# Substitutions in a minibinder against a bacterial four helix bundle protein

The surface this binder covers is a mostly helical face of a bacterial four helix bundle protein, where nonpolar side chains lie among polar and charged ones. The binder is a 90-residue minibinder. Every structure and every effect on binding described here comes from computer prediction, not from measurement.

Target sequence: MKDHKELDVWKNSIDLVTEIYRLSASFPREEVYGLTGQMRRAAVSIPSNIAEGAARNTSKEFVQFLFIALGSAAELETQLIIAERLGFGDNHTETAHRVLAIKQMLNGLIRHYRTKGNANV

Starting binder sequence: QDEEEKDRFLLLILQLQEQFRQQLQKLLQEFAEAWEKDDGDEDDEEDDEEFDEIEDILWEAIDGYDQRPQAILIEYEWRRRQQADEEDQQ

Backbone model:
Amino acid sequence: MKDHKELDVWKNSIDLVTEIYRLSASFPREEVYGLTGQMRRAAVSIPSNIAEGAARNTSKEFVQFLFIALGSAAELETQLIIAERLGFGDNHTETAHRVLAIKQMLNGLIRHYRTKGNANV
Amino acid sequence: QDEEEKDRFLLLILQLQEQFRQQLQKLLQEFAEAWEKDDGDEDDEEDDEEFDEIEDILWEAIDGYDQRPQAILIEYEWRRRQQADEEDQQ
Repeated sequence: MKDHKELDVWKNSIDLVTEIYRLSASFPREEVYGLTGQMRRAAVSIPSNIAEGAARNTSKEFVQFLFIALGSAAELETQLIIAERLGFGDNHTETAHRVLAIKQMLNGLIRHYRTKGNANV
Repeated sequence: QDEEEKDRFLLLILQLQEQFRQQLQKLLQEFAEAWEKDDGDEDDEEDDEEFDEIEDILWEAIDGYDQRPQAILIEYEWRRRQQADEEDQQ
């Protein structure tokens, strides 16, 4: 199975996790088990599912985990919008661009492994 | 009061996201079971058609994910704007 640490999407998702932890560290203490916890959970889920999918034996399994990662990225994108509108944290535009880039990479990987020319690699 | 309204909308959005996460997990479990049935056949074209159908269902679930929480945020901001307008009219 391929090493997920060589995937650009995995590397970028790890960077996103560190940014989410930094950004949410400034959130009000009341949010530790609310928005802060939810955002950190969603962020960590992205690289975790990419890694689990890459360890699987088939393209179909990899795509399944890529969809889970994509769902977590969509969740996180919404949570970033919520945080911005509530006035929590900073750097929202750059962080939103990071999430969008990861969603685009996940979409590209899904399409890549879906095609007959690459489905069995 | 404004903080309480924000907390209500945040909790509603987080609850909807948790429901979506559980729904996605169930769909992927069903997908995994379908994969085990189709394993081992070199006639991959049939697997591709079933795979495409399940993929479409997954894409629809993900595409709908952002719509509901964003609609709730839009309504929250609309209510806040209406309250500000009413205050200015008084």

Each mutant is built on the best design so far, called the baseline, and compared with it. Substitutions are always in the binder. The first baseline is the starting design, which cannot be placed on the target with confidence.

## D7A

Is D7A predicted to be an upgrade?

Yes, a large one. The binder now settles into a defined position, yet A7, in its first helix, makes no lasting contact with the target, so the contacts do not explain the gain. Alanine favours helix more than aspartate does, and removing a negative charge near the target's E31 may also help. D7A becomes the baseline.

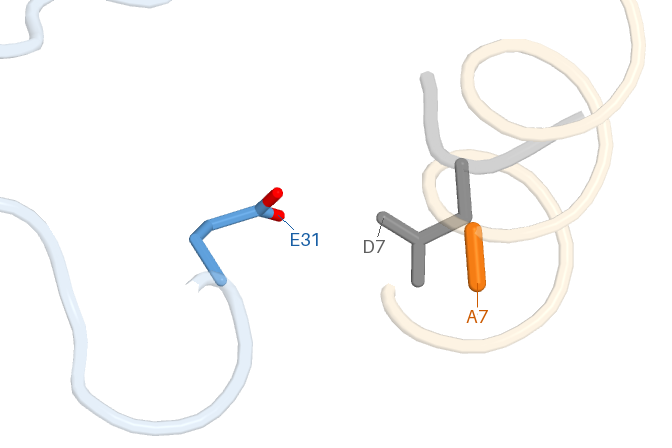
D7A beside target E31, with the old side chain grey, the new one orange and the target's residues blue. Here and below, any dashes link polar atoms that lie close in one sampled model; the description keeps to bonds found in a majority of the models.

## L24Y/A32Q/W59F

Is complex formation predicted to be favoured or disfavoured by L24Y/A32Q/W59F?

Strongly disfavoured. In the baseline, first-helix L24 grazes the target's F67 and G71, and A32 brushes its Q64. W59, in the second helix, lies against target F67, L70, N107 and I110. The mutant has no reliable placement, and this result alone cannot single out a culprit. None of the substitutions is kept.

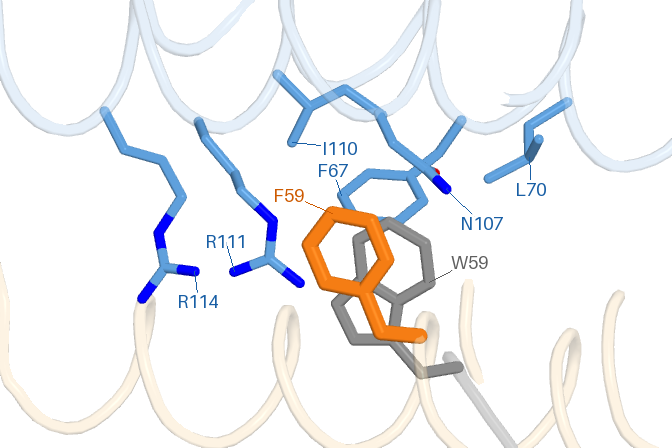
W59F with target F67, L70, N107, I110, R111 and R114.

## W59F

Does W59F alone make this a better or a worse binder in the prediction?

A much worse binder. This substitution is enough to leave the docking uncertain, so the previous loss need not involve L24Y or A32Q. Tryptophan's double ring reaches from the target's F67 and L70 across to N107 and I110, and phenylalanine is probably too small to cover that patch as well. W59 stays.

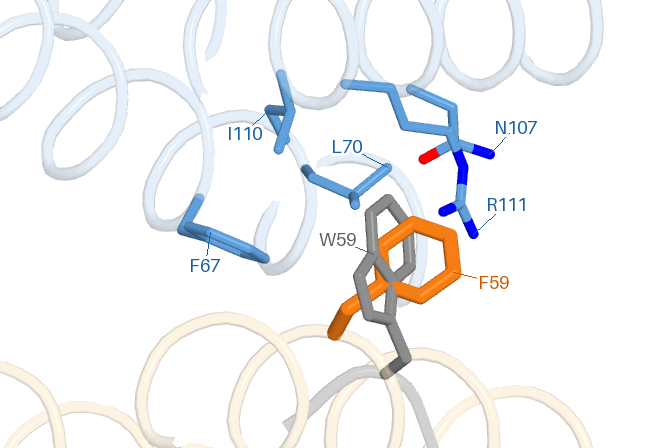
W59F with target F67, L70, N107, I110 and R111.

## F20Q/L24Y/L28V

If the baseline acquires F20Q/L24Y/L28V, which way does predicted binding move?

Upward, most likely. Q20 gives up the contact F20 had with target G71. Where L24 only grazed the target, Y24 rests against F67 and G71 and hydrogen bonds to the F67 backbone, which a leucine side chain cannot do. V28 touches target Q64 and F67, where L28 touched F67 and I68.

Elsewhere, binder L10 and L14 gain contact with target L35, and binder Q17 bonds to the backbone of target E75. Binder R21, W35 and I62 lose contacts with target R41, K60 and F67, respectively. The credit is shared, and all three substitutions join the baseline.

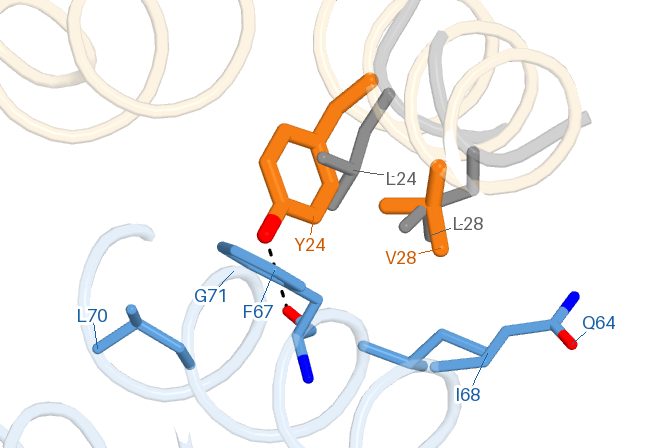
L28V and L24Y with target Q64, F67, I68, L70 and G71.

## V28T

Is V28T expected to be affinity-enhancing or affinity-reducing?

It is expected to be strongly reducing. T28 meets target I68 instead of Q64 and F67. Binder I62 regains target F67, but binder Q29 loses its hydrogen bond to target Q64, and binder D39 its salt bridge to target K60. Threonine has nearly valine's shape, so the likely problem is a hydroxyl where the F67 ring suits a methyl group. V28 stays.

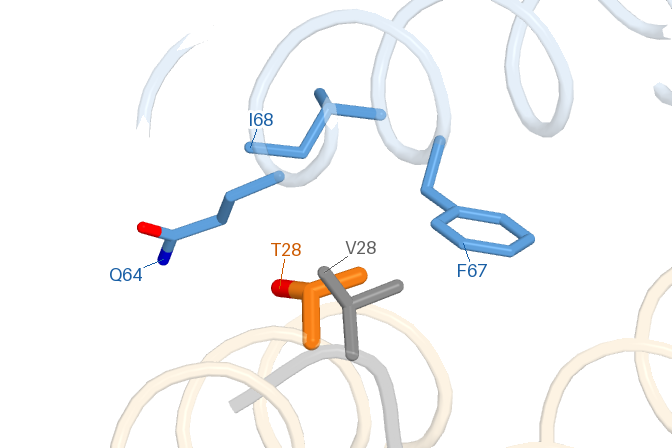
V28T with target Q64, F67 and I68.

## L58M

Is the predicted effect of L58M on affinity enhancing, neutral or detrimental?

Detrimental. Both side chains reach from the second helix to target F67, so the local contacts say little. Binder W35 gains a backbone hydrogen bond with target K60 but loses touch with G117, and binder Q29 lets go of target Q64. Flexible methionine may hold the helix less firmly than branched leucine. L58 stays.

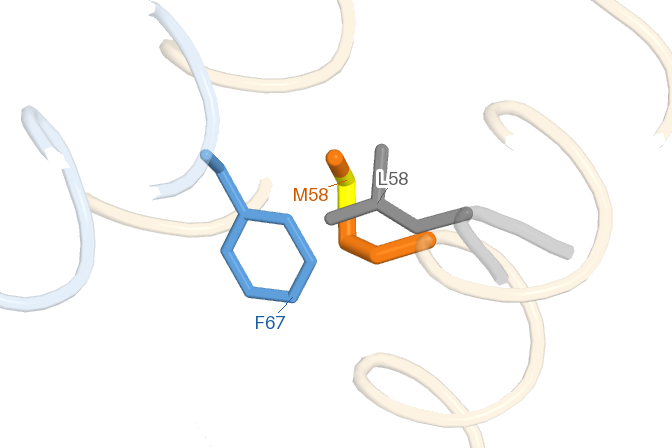
L58M with target F67.

## Q17I/V28L/W59F

Is Q17I/V28L/W59F an upgrade in the prediction?

No, a steep downgrade. Q17 hydrogen bonds to target Q79 and the E75 backbone, whereas nonpolar I17 merely leans on E75. L28 trades target Q64 and F67 for I68. F59 keeps only F67, giving up L70, N107, I110 and R111. Binder R21, Q29 and W35 also lose contacts. W59F has already hurt alone, so the cost of the other two is unknown. The baseline stands.

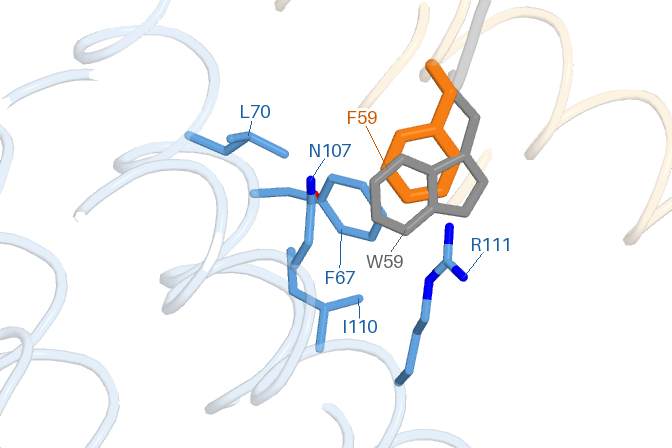
W59F with target F67, L70, N107, I110 and R111.

## F51L

Does the prediction have F51L favouring or disfavouring complex formation?

Favouring it. In the second helix, leucine lies against target R114 just as phenylalanine did, so an aromatic ring appears unnecessary there. Binder W35 gains its backbone hydrogen bond with target K60, while binder Q17 loses the one to the E75 backbone. The smaller side chain may let the binder seat better, though the contacts do not settle this. F51L joins the baseline.

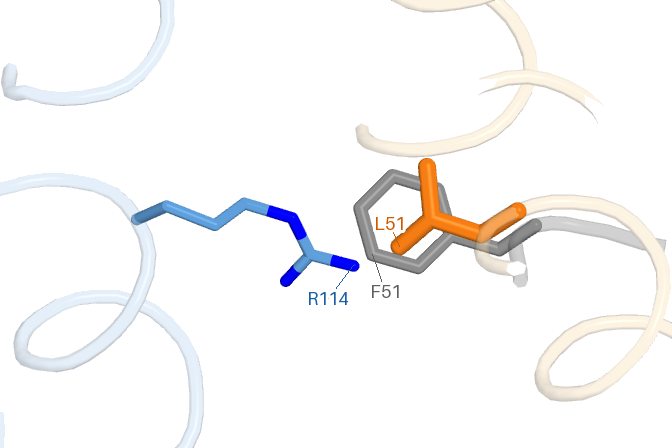
F51L with target R114.

## D39I

Would D39I be predicted to give a better or a worse binder?

Neither; it stays comparable. D39, in the first helix, forms a salt bridge with target K60, while I39 holds no consistent contact. Binder E36 pairs with K60 instead, which may compensate. The W35 backbone bond to K60 also goes, and binder E3 comes near the like-charged target E30. With no clear gain, D39 stays.

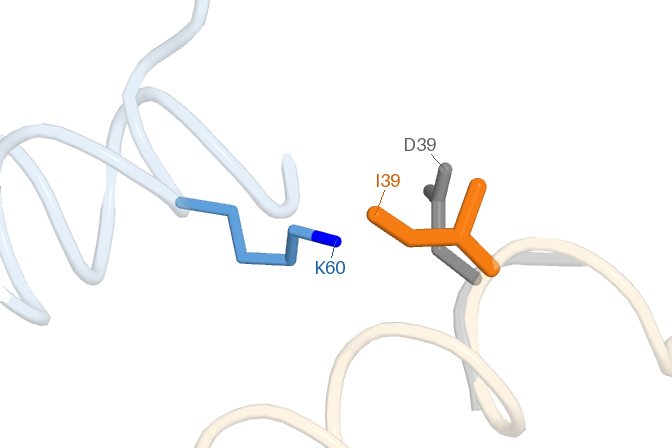
D39I with target K60.

## K6L/V28L/D52S

Suppose the baseline takes on K6L/V28L/D52S: where does predicted binding go?

Sharply downward, most likely. In the baseline, K6 lies along target L86, V28 fits against target Q64 and F67, and D52 forms a salt bridge with target R114. The mutant finds no dependable position. Serine cannot supply the charge that pairs with R114, and leucine may crowd position 28, but neither explanation is tested separately. Nothing is carried forward.

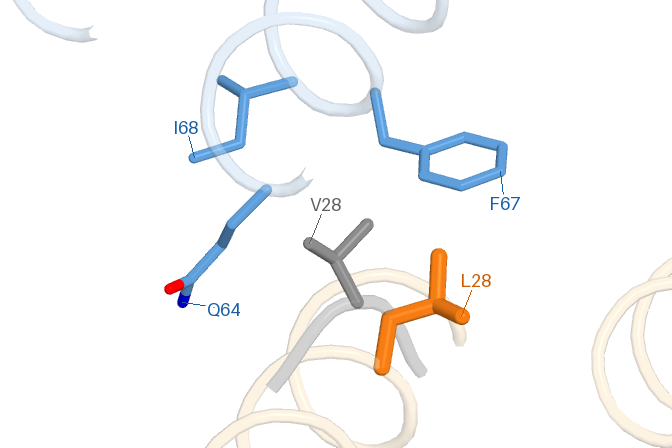
V28L, laid onto the earlier design's pose, with target Q64, F67 and I68.

## Q20F

Should Q20F be expected to enhance or reduce affinity?

It is expected to reduce it. Restoring the original phenylalanine does not restore its contact with target G71; neither Q20 nor F20 engages the target consistently here. The backbone bond between binder W35 and target K60 disappears. The cause seems indirect, and perhaps an exposed position simply suits a polar residue. Q20 stays.

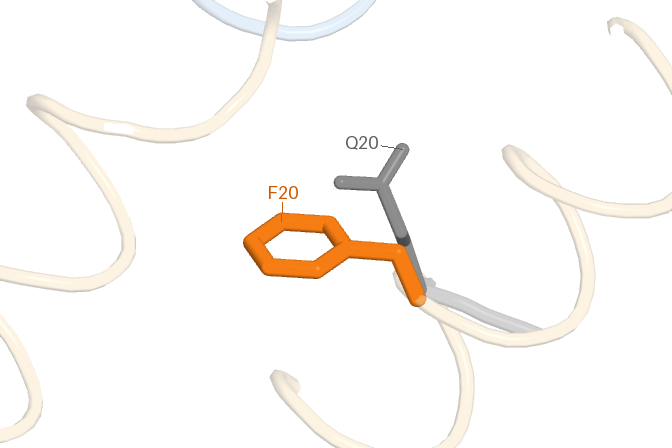
Q20F, with no target residue close enough to be drawn.

## L14A/R21K/Y65K

How does the predicted effect of L14A/R21K/Y65K classify: enhancing, neutral or detrimental?

Detrimental. L14 covers target G34, L35 and Q38, but A14 only skims Q38. R21 hydrogen bonds to target Q38 and forms a salt bridge with E75, whereas K21, despite the same charge, hardly reaches E75. Second-helix Y65 rests on target A74 and E75, and K65 drifts free. Binder L10, D66 and Q70 lose contacts too. Any of the substitutions could contribute, and the baseline stands.

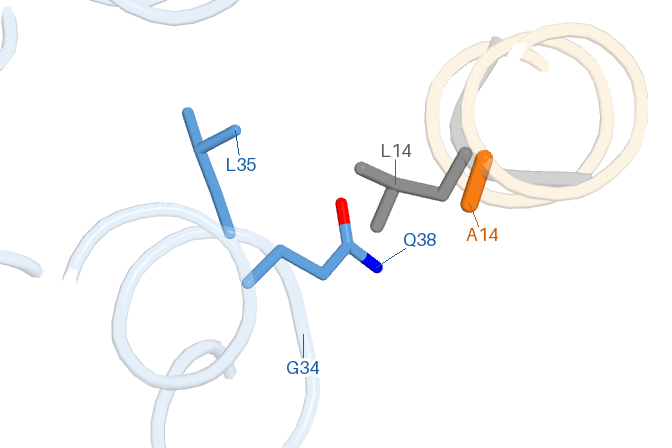
L14A with target G34, L35 and Q38.

## I62L

Does I62L count as a predicted upgrade?

No, more of a sidegrade. I62, in the second helix, touches target L70, and L62 touches both L70 and F67. The two side chains match in size and nonpolar character, which probably explains the tolerance. An added contact need not improve the design, and I62 stays.

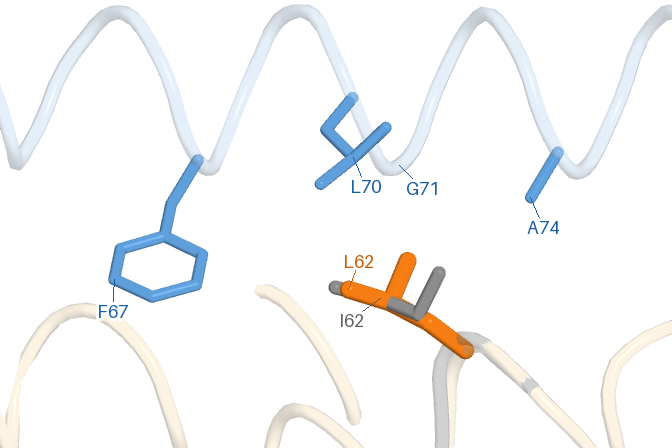
I62L with target F67, L70, G71 and A74.

## L14W/R21Y/W59I

Is the modelled complex favoured or disfavoured by L14W/R21Y/W59I?

Heavily disfavoured. The mutant cannot be docked with confidence. Tryptophan may be too bulky for L14's place by target G34, L35 and Q38. Tyrosine lacks the charge with which R21 pairs with target E75, and isoleucine is unlikely to cover W59's broad patch. The loss fits the earlier results at position 59 but cannot be assigned to it alone. The baseline stands.

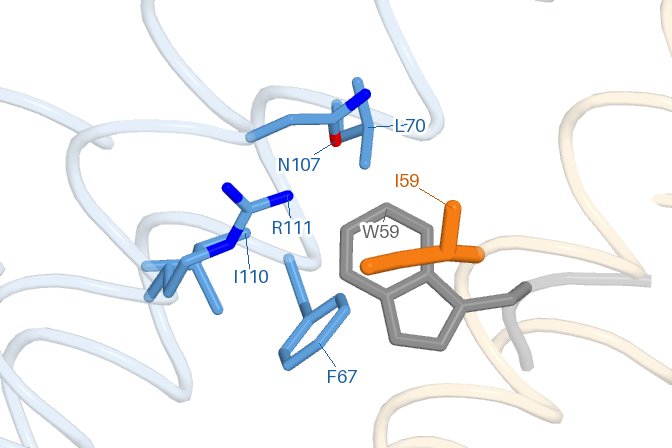
W59I with target F67, L70, N107, I110 and R111.

## W35D

Does W35D turn this into a better or a worse predicted binder?

A far worse one. W35, in the first helix, spreads across target K60, V63, R114 and G117 and makes a backbone hydrogen bond with K60. With aspartate, no convincing placement remains. A negative charge might seem suited to K60 and R114, but this site apparently needs a broad surface against V63 and the hydrocarbon stems of those basic residues. W35 stays.

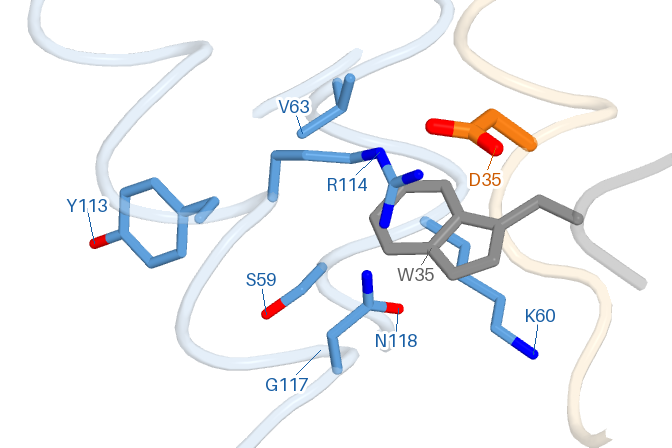
W35D, laid onto the earlier design's pose, with target S59, K60, V63, Y113, R114, G117 and N118.

## D39W

With D39W added to the baseline, which direction would predicted binding take?

Probably none; it stays flat. The salt bridge to target K60 goes, W39 finds no regular partner, and binder L10 slips off target L35. Since isoleucine and tryptophan are both tolerated, the D39 salt bridge appears to add little, as is common for ion pairs exposed to water. D39 stays.

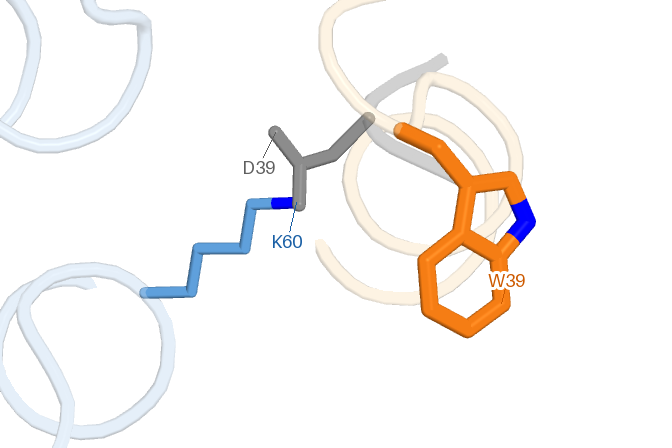
D39W with target K60.

## W35F

Is W35F expected to raise or lower affinity?

It is expected to lower it greatly. F35 keeps the backbone bond and the contacts with target K60, V63 and R114, but falls short of G117. Binder V28 picks up target I68, while binder Q29, E55 and L73 lose contacts with target Q64, R114 and L86. These scattered changes suggest that tryptophan's full reach helps position the whole binder. W35 stays.

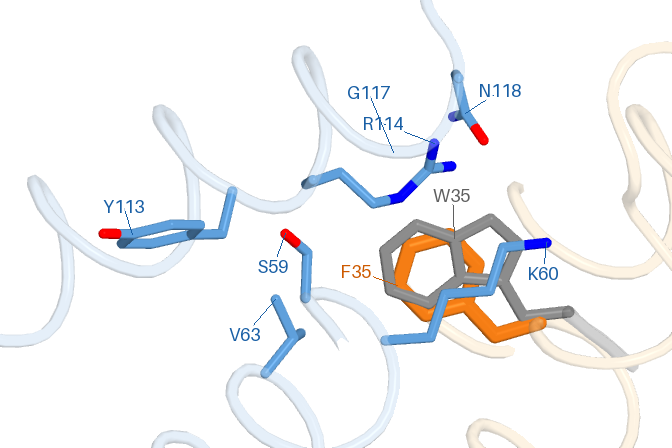
W35F with target S59, K60, V63, Y113, R114, G117 and N118.

## D2M/W35L/W59F

Would the predicted effect of D2M/W35L/W59F be classed as enhancing, neutral or detrimental?

Detrimental. Position 2 has no stable target contact with either residue. L35 retains only its contact with target K60, and F59 keeps target F67, L70 and N107 but loses I110 and R111. Binder V28, Q29 and D39 lose contacts, while I62 and E77 gain target A74 and R85. Shrinking both tryptophans plausibly explains the decline, though the contacts do not show why it is milder than for earlier single substitutions at these positions. The baseline stands.

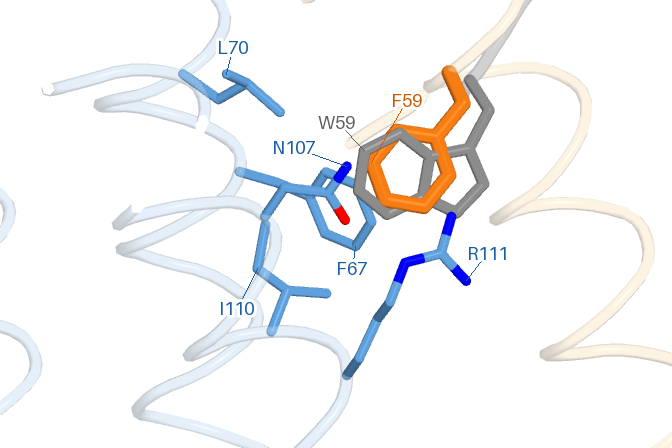
W59F with target F67, L70, N107, I110 and R111.

## The best design overall

The best design carries D7A/F20Q/L24Y/L28V/F51L. Its predicted binding is far better than the start's, and its interface is modelled with confidence.

Final binder sequence: QDEEEKARFLLLILQLQEQQRQQYQKLVQEFAEAWEKDDGDEDDEEDDEELDEIEDILWEAIDGYDQRPQAILIEYEWRRRQQADEEDQQ

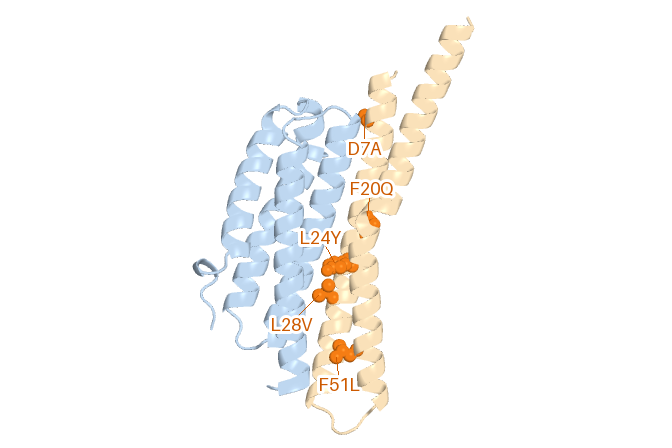
The whole final complex, with the target pale blue, the binder pale orange and the side chains that differ from the start as orange spheres.

## What does this target want from a binder?

The predictions favour tryptophan at binder positions 35 and 59, one spanning target K60, V63, R114 and G117, the other F67, L70, N107, I110 and R111. Around target F67 they favour close nonpolar packing from binder V28, F31 and L58, along with Y24, which adds a backbone hydrogen bond. Isoleucine or leucine serves at 62, and leucine is preferred to phenylalanine at 51.

Further along, binder L10, I13, L14 and L73 cover target L35, I82 and L86. Binder Q17, R21 and Q29 hydrogen bond to target Q79, Q38 and Q64. Salt bridges join binder R21 to target E75, binder D52 and E55 to target R114, and binder E77 to target R85. None of these residues is varied alone, so their individual worth is uncertain. Away from direct contact, alanine is favoured at 7 and glutamine at 20, while position 39 is permissive.

The predictions argue against shrinking either tryptophan, even to another aromatic, and against threonine at 28, methionine at 58, or a return to aspartate at 7 or phenylalanine at 20.